# Editing an antibody Fv against a clostridial excisionase-family domain

The surface covered by the binder was a patch of helices and neighbouring loops on an excisionase-family DNA-binding domain from Clostridia. All structures and binding effects described here were computed, and none was measured.

Target sequence: MSTTSNSVPAGKENSILTVLSVSEVAEYLGVGKNRVYELLNDGSLKGFRMGATWKISRMALENYILNASEL

Starting antibody Fv: VH: QITLKESGPTLVKPTQTLTLTCSFSGFSISTSRMYVGWIRQPPGKALEWLALIAYNDSKFHTTSLKTRLTISKDTSKNQVVLTMTNMDPVDTATYYCARMPGLLYSTEDGEDIWGQGTTVTVSS VL: ELVLTQPPSVSAAPGQKVTISCSGSSSNIGIRYLSWYQQLPGTAPKLLIYDAINRASGIPDRFSGSKSGTSATLGITGLQTGDEADYYCGTFDVRQIQYVFGGGTELTVL

The predicted pose of the binder on its target:
């Protein structure tokens, strides 16, 4: 990944929000992809569609993890 | 400049409750989307994570000590407080507070900045 | 639950290089946010490496991090006597929402 800023030292600017695939989220959470689709469909995990595929922002995944762990 | 400093008693008797305060400056836990955590280190032993509190007030505790630990924050004072009940001599350790990164975030400056620690001795 | 395993000790002569491993259990699906800390004798830990591979601000480039699968490695080249310290890896166990440290590695510079 190339740096986008020409003014920062080593270590770069704040992390850029990235989007994750269902597969990446499943791997991160340690669950199957079907479980991730269930979470997206019931709204527990916020995502958006890009064509036929779901995408999940890193912020949405963090919010899901933090809110679910308060159970 | 970001700093954290632990404060509280250095000597506690068995069965008493320990209350430690982490006072920090140079960031706000809510606007920086940061976590503040507590870690201890018994003399000559490894680091042991105890608890953390997130910017959205979510709280997490190490499983083995969950029933003894309470963590809270006061964002207006830039403070995080750890309470540990029923202290025992095995809880003698240096206690650190630290700013921790978010679960999925990183920053160019690294997000883990530690206080200097405070040594707590539990004895009669 | 995640367990991070480090060798208890490593040693090398000044000017040489060492590596310190941090092996995650099979439940450690990602080490993308793994950190390395240096603890000099009598001091608080200091962040060396974040996100497994990135040096924290002010850390010289003779310190490096790498990752593969469920494992991470801290590399130190050009060893100096001032590098004699304990080194810890750490990351979140996302399934348990618990931060986990490795057991630490004592580096001796002979």
């Amino acid at each position: 990944m190339s740096t986008t800023s020409n003014s920062v030292p080593a270590g770069k600017e704040n992390s850029i929000l990235t989007v994750l695939s269902v597969s990446e989220v499943a791997e991160y959470l340690g669950v199957g992809k079907n479980r991730v689709y269930e979470l997206l469909n019931d709204g527990s995990l916020k995502g958006f569609r890009m064509g036929a595929t779901w995408k999940i922002s890193r912020m949405a995944l963090e919010n899901y993890i933090l809110n679910a762990s308060e159970l | 400049q970001i700093t954290l400093k632990e404060s509280g008693p250095t000597l506690v008797k068995p069965t008493q409750t320990l209350t430690l305060t982490c006072s920090f400056s140079g960031f706000s836990i809510s606007t920086s989307r940061m976590y503040v955590g507590w870690i201890r280190q018994p003399p000559g032993k490894a680091l042991e994570w105890l608890a953390l509190i997130a910017y959205n007030d979510s709280k997490f505790h190490t499983t083995s000590l969950k029933t003894r630990l309470t963590i809270s924050k006061d964002t207006s004072k830039n403070q995080v407080v750890l309470t540990m009940t029923n202290m025992d001599p095995v809880d003698t350790a240096t206690y650190y507070c630290a700013r921790m990164p978010g679960l999925l975030y990183s920053t160019e400056d690294g997000e883990d900045i530690w206080g200097q620690g405070t040594t707590v001795t539990v004895s009669s | 639950e995640l367990v991070l395993t480090q060798p208890p000790s490593v040693s090398a002569a000044p000017g040489q290089k060492v590596t310190i491993s941090c092996s995650g259990s099979s439940s450690n699906i990602g080490i993308r946010y793994l950190s390395w800390y240096q603890q000099l004798p009598g001091t608080a830990p200091k962040l060396l490496i974040y996100d497994a591979i990135n040096r924290a601000s002010g850390i010289p480039d003779r310190f490096s991090g790498s990752k593969s699968g469920t494992s991470a490695t801290l590399g130190i080249t050009g060893l100096q006597t001032g590098d004699e310290a304990d080194y810890y890896c750490g990351t979140f166990d996302v399934r348990q929402i618990q931060y986990v440290f490795g057991g630490g590695t004592e580096l001796t510079v002979l």

Binder residues are labelled heavy or light and numbered sequentially along each chain. Each step was compared with the parent sequence, meaning the best design up to that point.

Step 1. Light I29L, in CDR-L1, did not move predicted binding to the target. The edit exchanged one branched hydrophobic side chain for its isomer. Neither version of the antibody could be placed reliably on the target, so there were no contacts to compare, and the starting design remained the parent sequence.

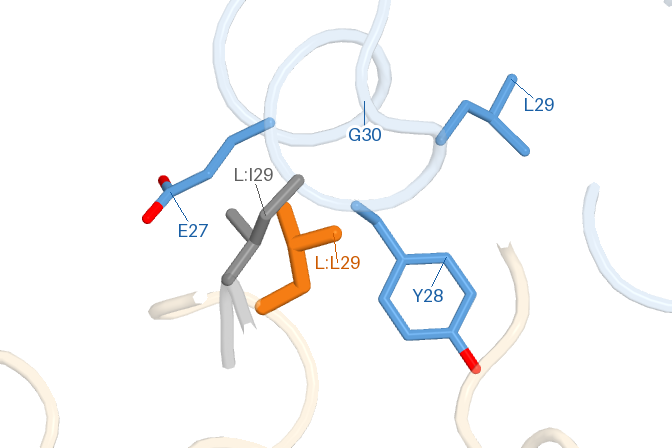
Light I29L is shown near target Glu27, Tyr28, Leu29 and Gly30, with the old side chain gray, the new one orange and the target residues blue. Throughout, dashed lines are the polar contacts of just the one model drawn; the discussion ignores those that don't recur across predictions.

Step 2. Following heavy D57N, the modelled complex was about equally stable. This CDR-H2 edit removed a negative charge while preserving the side chain's size. The binding geometry remained uncertain, and Asp was retained.

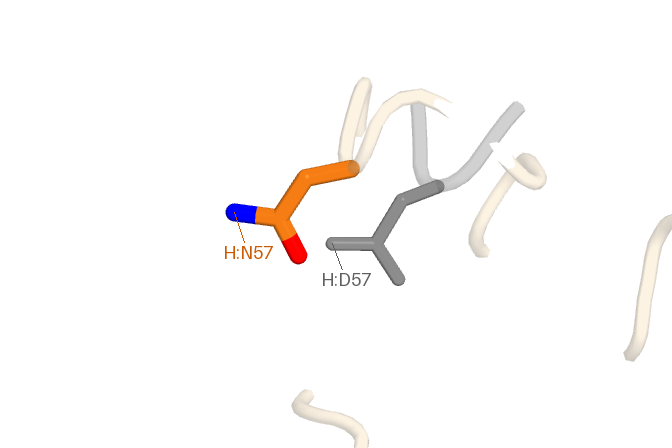
Heavy D57N is shown, with no target residue close enough to be drawn.

Step 3. Per the model, heavy L103E with heavy S106G probably impaired recognition of the target. One edit put a charge in place of a hydrophobic group in CDR-H3, and the other allowed the loop more flexibility. Either could have been costly, but no dependable structure was available to explain the result. Both were dropped.

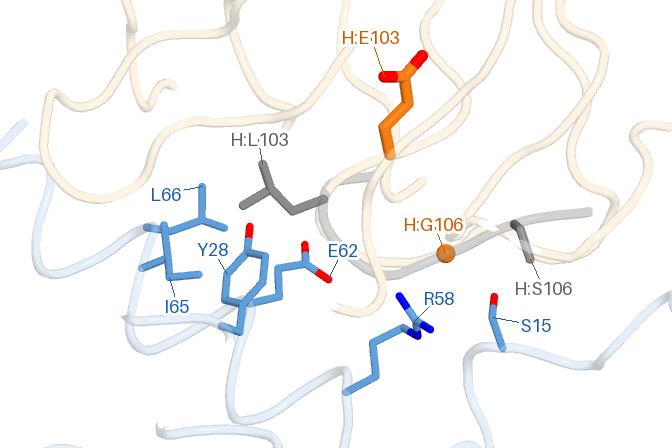
Heavy L103E and S106G are shown with target Ser15, Tyr28, Arg58, Glu62, Ile65 and Leu66.

Step 4. Versus the parent sequence, light G30R with light I97L was predicted to bind better. The antibody now took up a defined position, with light Arg30 in CDR-L1 resting against target Tyr28 and light Leu97 in CDR-L3 grazing target Ile65. Arginine can lie along an aromatic ring, offering surface that glycine lacks. That may have helped, although neither edit was tested alone. Both were carried forward.

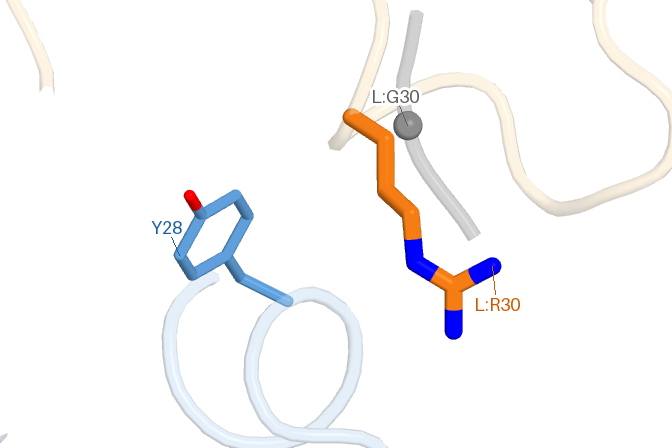
Light G30R is shown beside target Tyr28.

Step 5. If heavy R33L went ahead, the parent sequence was expected to remain the better binder. Heavy Arg33, in CDR-H1, had formed a hydrogen bond with target Asn63, and the variant had no well-defined placement. A leucine side chain cannot donate such a bond, which may account for the loss. Arg was kept.

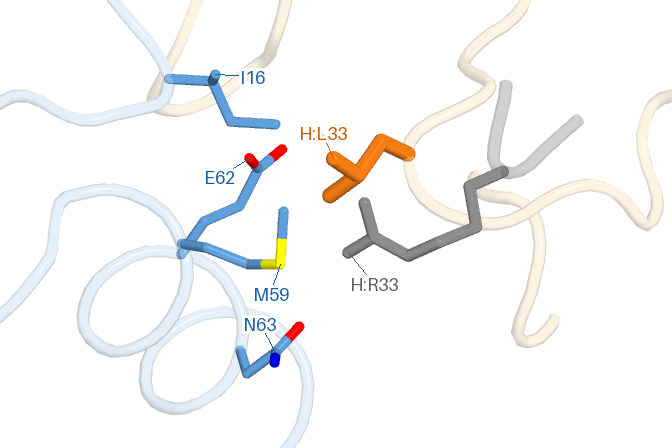
Heavy R33L is laid onto the parent pose near target Ile16, Met59, Glu62 and Asn63.

Step 6. After light D51S and light V94Y, the binder was predicted to bind more loosely. Light Asp51 in CDR-L2 had made a salt bridge with target Arg58, while light Val94 in CDR-L3 had nestled among target Tyr28, Leu29 and Ile65. The variant could not be positioned with confidence. Losing the charge pair, crowding the valine's site, or both could have been responsible, and neither edit was kept.

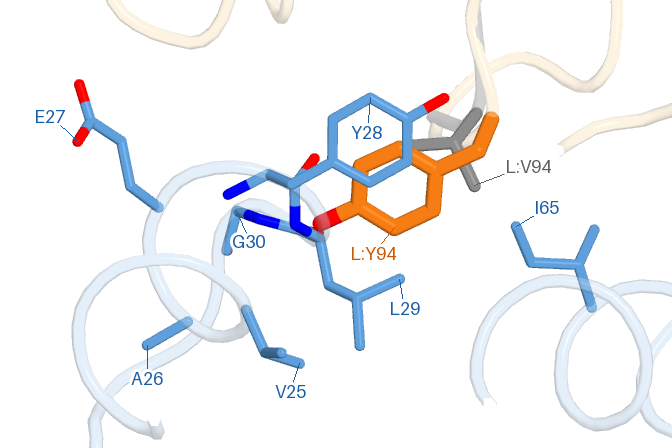
Light V94Y is overlaid on the parent pose, with target residues including Tyr28, Leu29 and Ile65.

Step 7. Heavy A54F with light I29T impaired computed binding to the target. Heavy Ala54 in CDR-H2 had only brushed target Leu66, and light Ile29 had lain against target Glu27 and Tyr28. No reliable arrangement emerged for the variant. Phenylalanine may have been too large, or threonine too small and polar, but the paired edits left the cause open. The parent sequence stood.

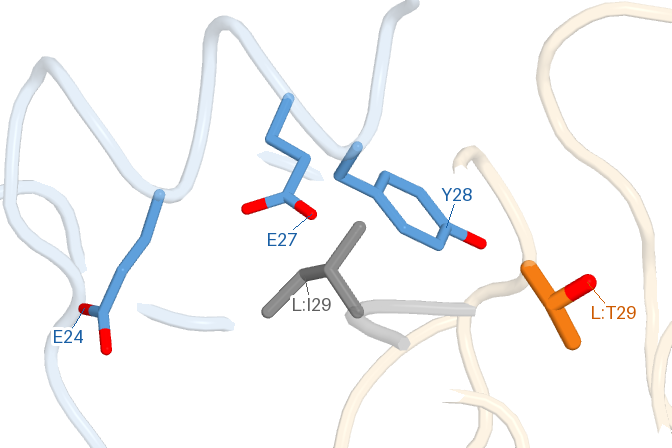
Light I29T is laid onto the parent pose beside target Glu24, Glu27 and Tyr28.

Step 8. Following heavy D57Q, the predicted stability of the complex was about the same. Heavy Asp57 had made marginal contact with target Leu71, and glutamine found no steady partner. Elsewhere, heavy Ser58 gained a hydrogen bond to target Ser69. Against this, heavy Tyr35 left target Leu66, heavy Tyr105 left target Glu62, and light Arg32 lost its salt bridge with target Glu24. Together with step 2, the result suggested that the charge at heavy 57 mattered little. The edit was not adopted.

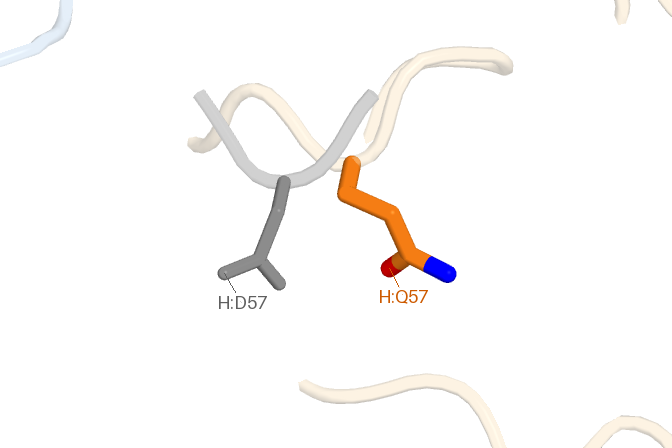
Heavy D57Q is shown without target residues, none being near enough to draw.

Step 9. Per the model, light V94W probably weakened recognition of the target. Valine's contacts with target Tyr28, Leu29 and Ile65 gave way to an uncertain binding geometry. This single edit, consistent with the tyrosine variant in step 6, suggested that the site suited a compact hydrophobic group and lacked room for a large ring. Val stayed.

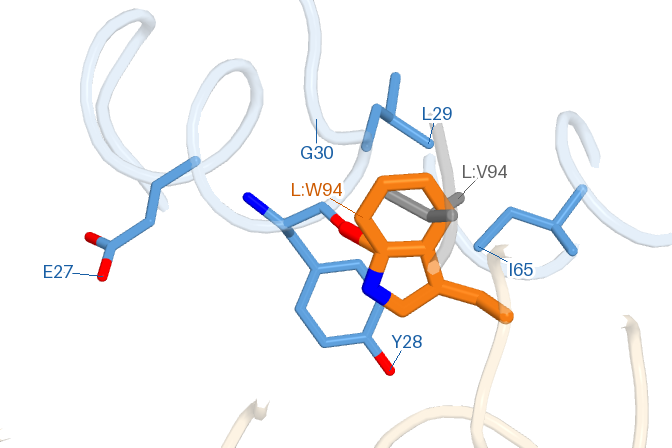
Light V94W is shown with target Glu27, Tyr28, Leu29, Gly30 and Ile65.

Step 10. Versus the parent sequence, heavy G102P with light R95Q was computed to bind about equally well. Proline in CDR-H3 skimmed target Glu62 just as glycine had. In CDR-L3, glutamine kept arginine's faint contacts with target Leu29 and Gly30 but not with Glu27. Heavy Leu103 also lost its packing against target Leu66. Both edited positions were only lightly engaged, which may explain the tolerance. Neither edit was carried forward.

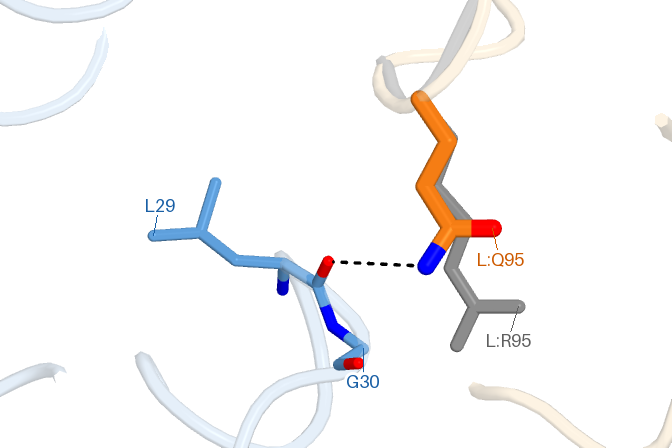
Light R95Q is shown near target Leu29 and Gly30, with the parent binder laid onto the variant's pose.

Step 11. If heavy S58A went ahead, the parent sequence was predicted to be outperformed as a binder. Serine at this CDR-H2 position had hydrogen-bonded to the backbone of target Leu66, whereas alanine packed against that residue. Light Arg95 also gained a hydrogen bond to the backbone of target Glu27 and closer contact with Gly30, while heavy Tyr35 and Tyr105 lost packing against target Glu62. Burying a hydroxyl means stripping away its water, so a methyl group may have been the more economical neighbour for leucine, though the distant adjustments could also have contributed. The edit joined the parent sequence.

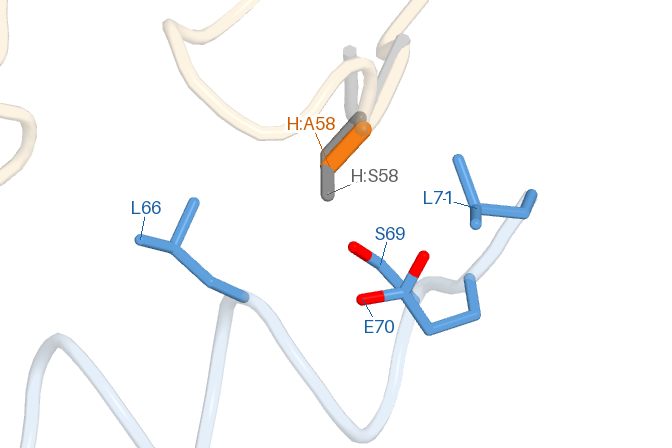
Heavy S58A is shown with target Leu66, Ser69, Glu70 and Leu71.

Step 12. After heavy L104Y, the binder was expected to bind far more loosely. Heavy Leu104 in CDR-H3 had sat among target Tyr28, Arg58, Leu61, Glu62 and Ile65, and with tyrosine the antibody no longer settled in a clear position. So enclosed a site probably could not accommodate a longer, rigid ring with a polar tip. Leu was retained.

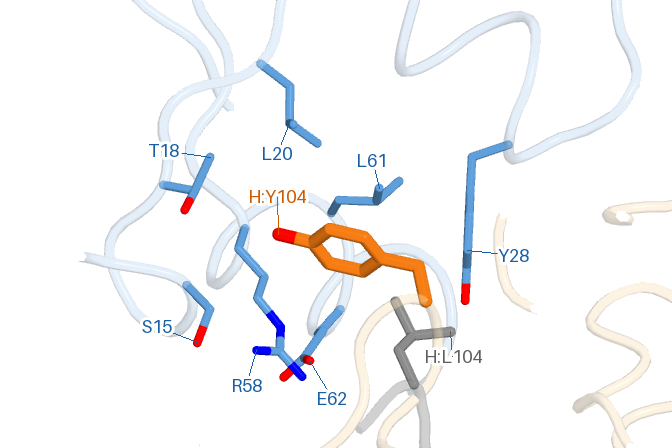
Heavy L104Y is shown among target residues including Tyr28, Arg58, Leu61 and Glu62.

Step 13. Heavy L104H with light A56T reduced predicted binding to the target. The variant's placement was again unreliable. Light Ala56 in CDR-L2 had made no lasting target contact, so suspicion fell on replacing the well-packed heavy Leu104 with a polar ring. That reading agreed with step 12, although this pair did not isolate the cause. Both edits were discarded.

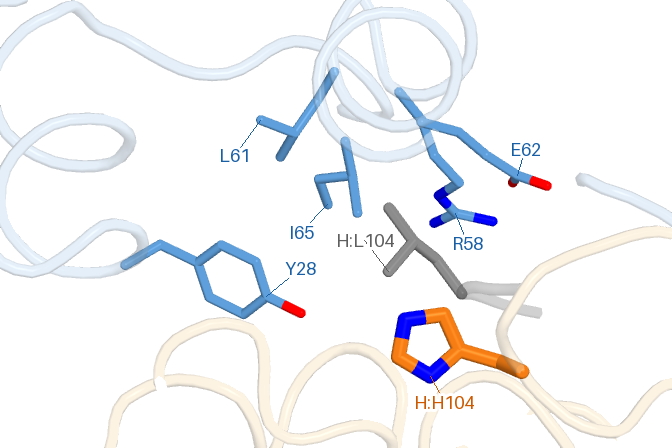
Heavy L104H is laid onto the parent pose among target Tyr28, Arg58, Leu61, Glu62 and Ile65.

Step 14. Following light R32S, the modelled complex was far more stable. Light Arg32 in CDR-L1 had formed a salt bridge with target Glu24 and hydrogen bonds to the backbone of target Leu17 and Val19, whereas serine merely brushed target Tyr28 and Arg58. However, the antibody shifted. Heavy Tyr35 regained packing against target Glu62, the backbone of heavy Leu104 hydrogen-bonded to that glutamate, and heavy Tyr105 met target Met59. Packing was lost between heavy Leu103 and target Ile65, heavy Leu104 and target Arg58, and light Ser27 and target Glu27. Despite its attractive contacts, the long arginine may have held the antibody in a poorer overall fit. The edit was carried forward.

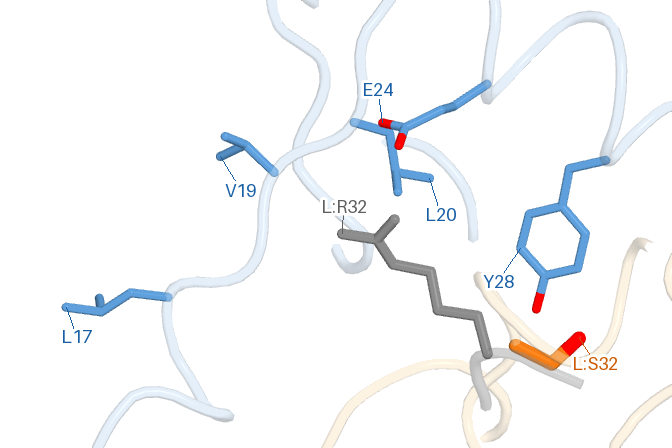
Light R32S is shown with target Leu17, Val19, Leu20, Glu24 and Tyr28.

Step 15. Per the model, heavy S106L with light R95Y probably impaired recognition severely. Heavy 106 in CDR-H3 exchanged a glancing contact with target Ile16 for packing against target Lys12. Light Tyr95 still met target Gly30 but lost arginine's contact with Leu29 and its hydrogen bond to the Glu27 backbone. Gains elsewhere did not compensate: heavy Arg33 bonded to target Asn63, and heavy Leu104 packed against target Tyr28 and bonded through its backbone to target Arg58. The lost arginine contacts, firmer since the neutral result of step 10, may have mattered, but the heavy edit could equally have been at fault. Neither was kept.

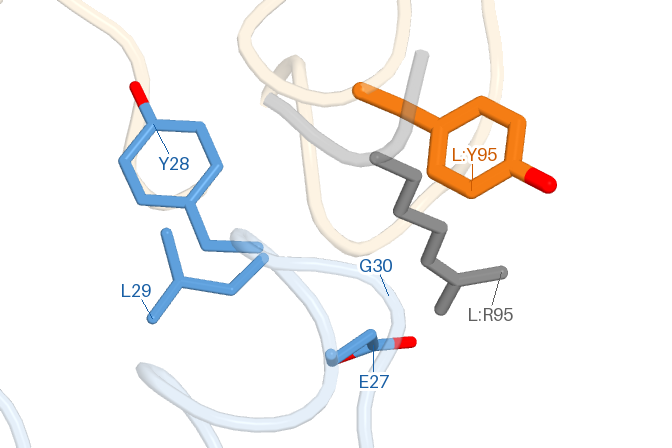
Light R95Y is shown with target Glu27, Tyr28, Leu29 and Gly30.

The best design came from step 14 and carried heavy S58A with light G30R, R32S and I97L. It was predicted to bind far better than the start, with moderate confidence in its interface.

Final sequence: VH: QITLKESGPTLVKPTQTLTLTCSFSGFSISTSRMYVGWIRQPPGKALEWLALIAYNDAKFHTTSLKTRLTISKDTSKNQVVLTMTNMDPVDTATYYCARMPGLLYSTEDGEDIWGQGTTVTVSS VL: ELVLTQPPSVSAAPGQKVTISCSGSSSNIRISYLSWYQQLPGTAPKLLIYDAINRASGIPDRFSGSKSGTSATLGITGLQTGDEADYYCGTFDVRQLQYVFGGGTELTVL

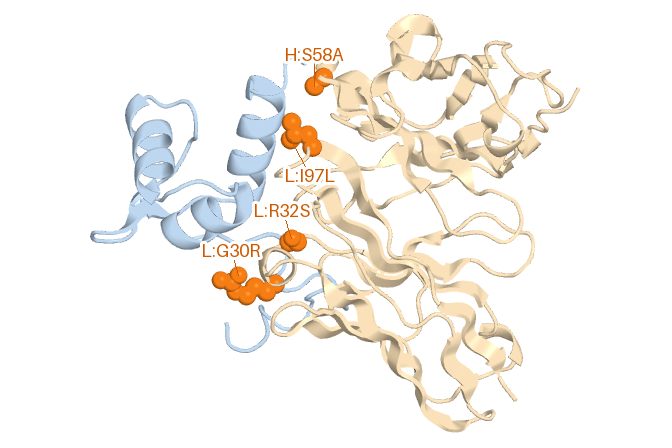
The whole final complex is shown with the target pale blue, the binder pale orange and the side chains that differ from the start as orange spheres.

On the target helix running from Arg58 to Leu66, the predictions favored hydrophobic packing combined with hydrogen bonds to Glu62. Heavy Tyr35 and the backbones of heavy Leu103 and Leu104 supplied those bonds. Heavy Tyr105 lay against target Arg58, Met59 and Glu62, while heavy Tyr35, Tyr55 and Phe60 gathered around target Leu66. Leucine was preferred at heavy 104, alanine at heavy 58 and arginine at heavy 33.

Around target Tyr28, the favored design used aliphatic side chains at light 31 and 94 and a small residue at light 32. Light Asp51 paired with target Arg58, light Ser27 and Arg95 hydrogen-bonded to target Glu27, and heavy Glu108 and light Tyr50 met target Lys12. The predictions argued against aromatic rings at heavy 104 or light 94, and against a long arginine at light 32, even one that made a salt bridge.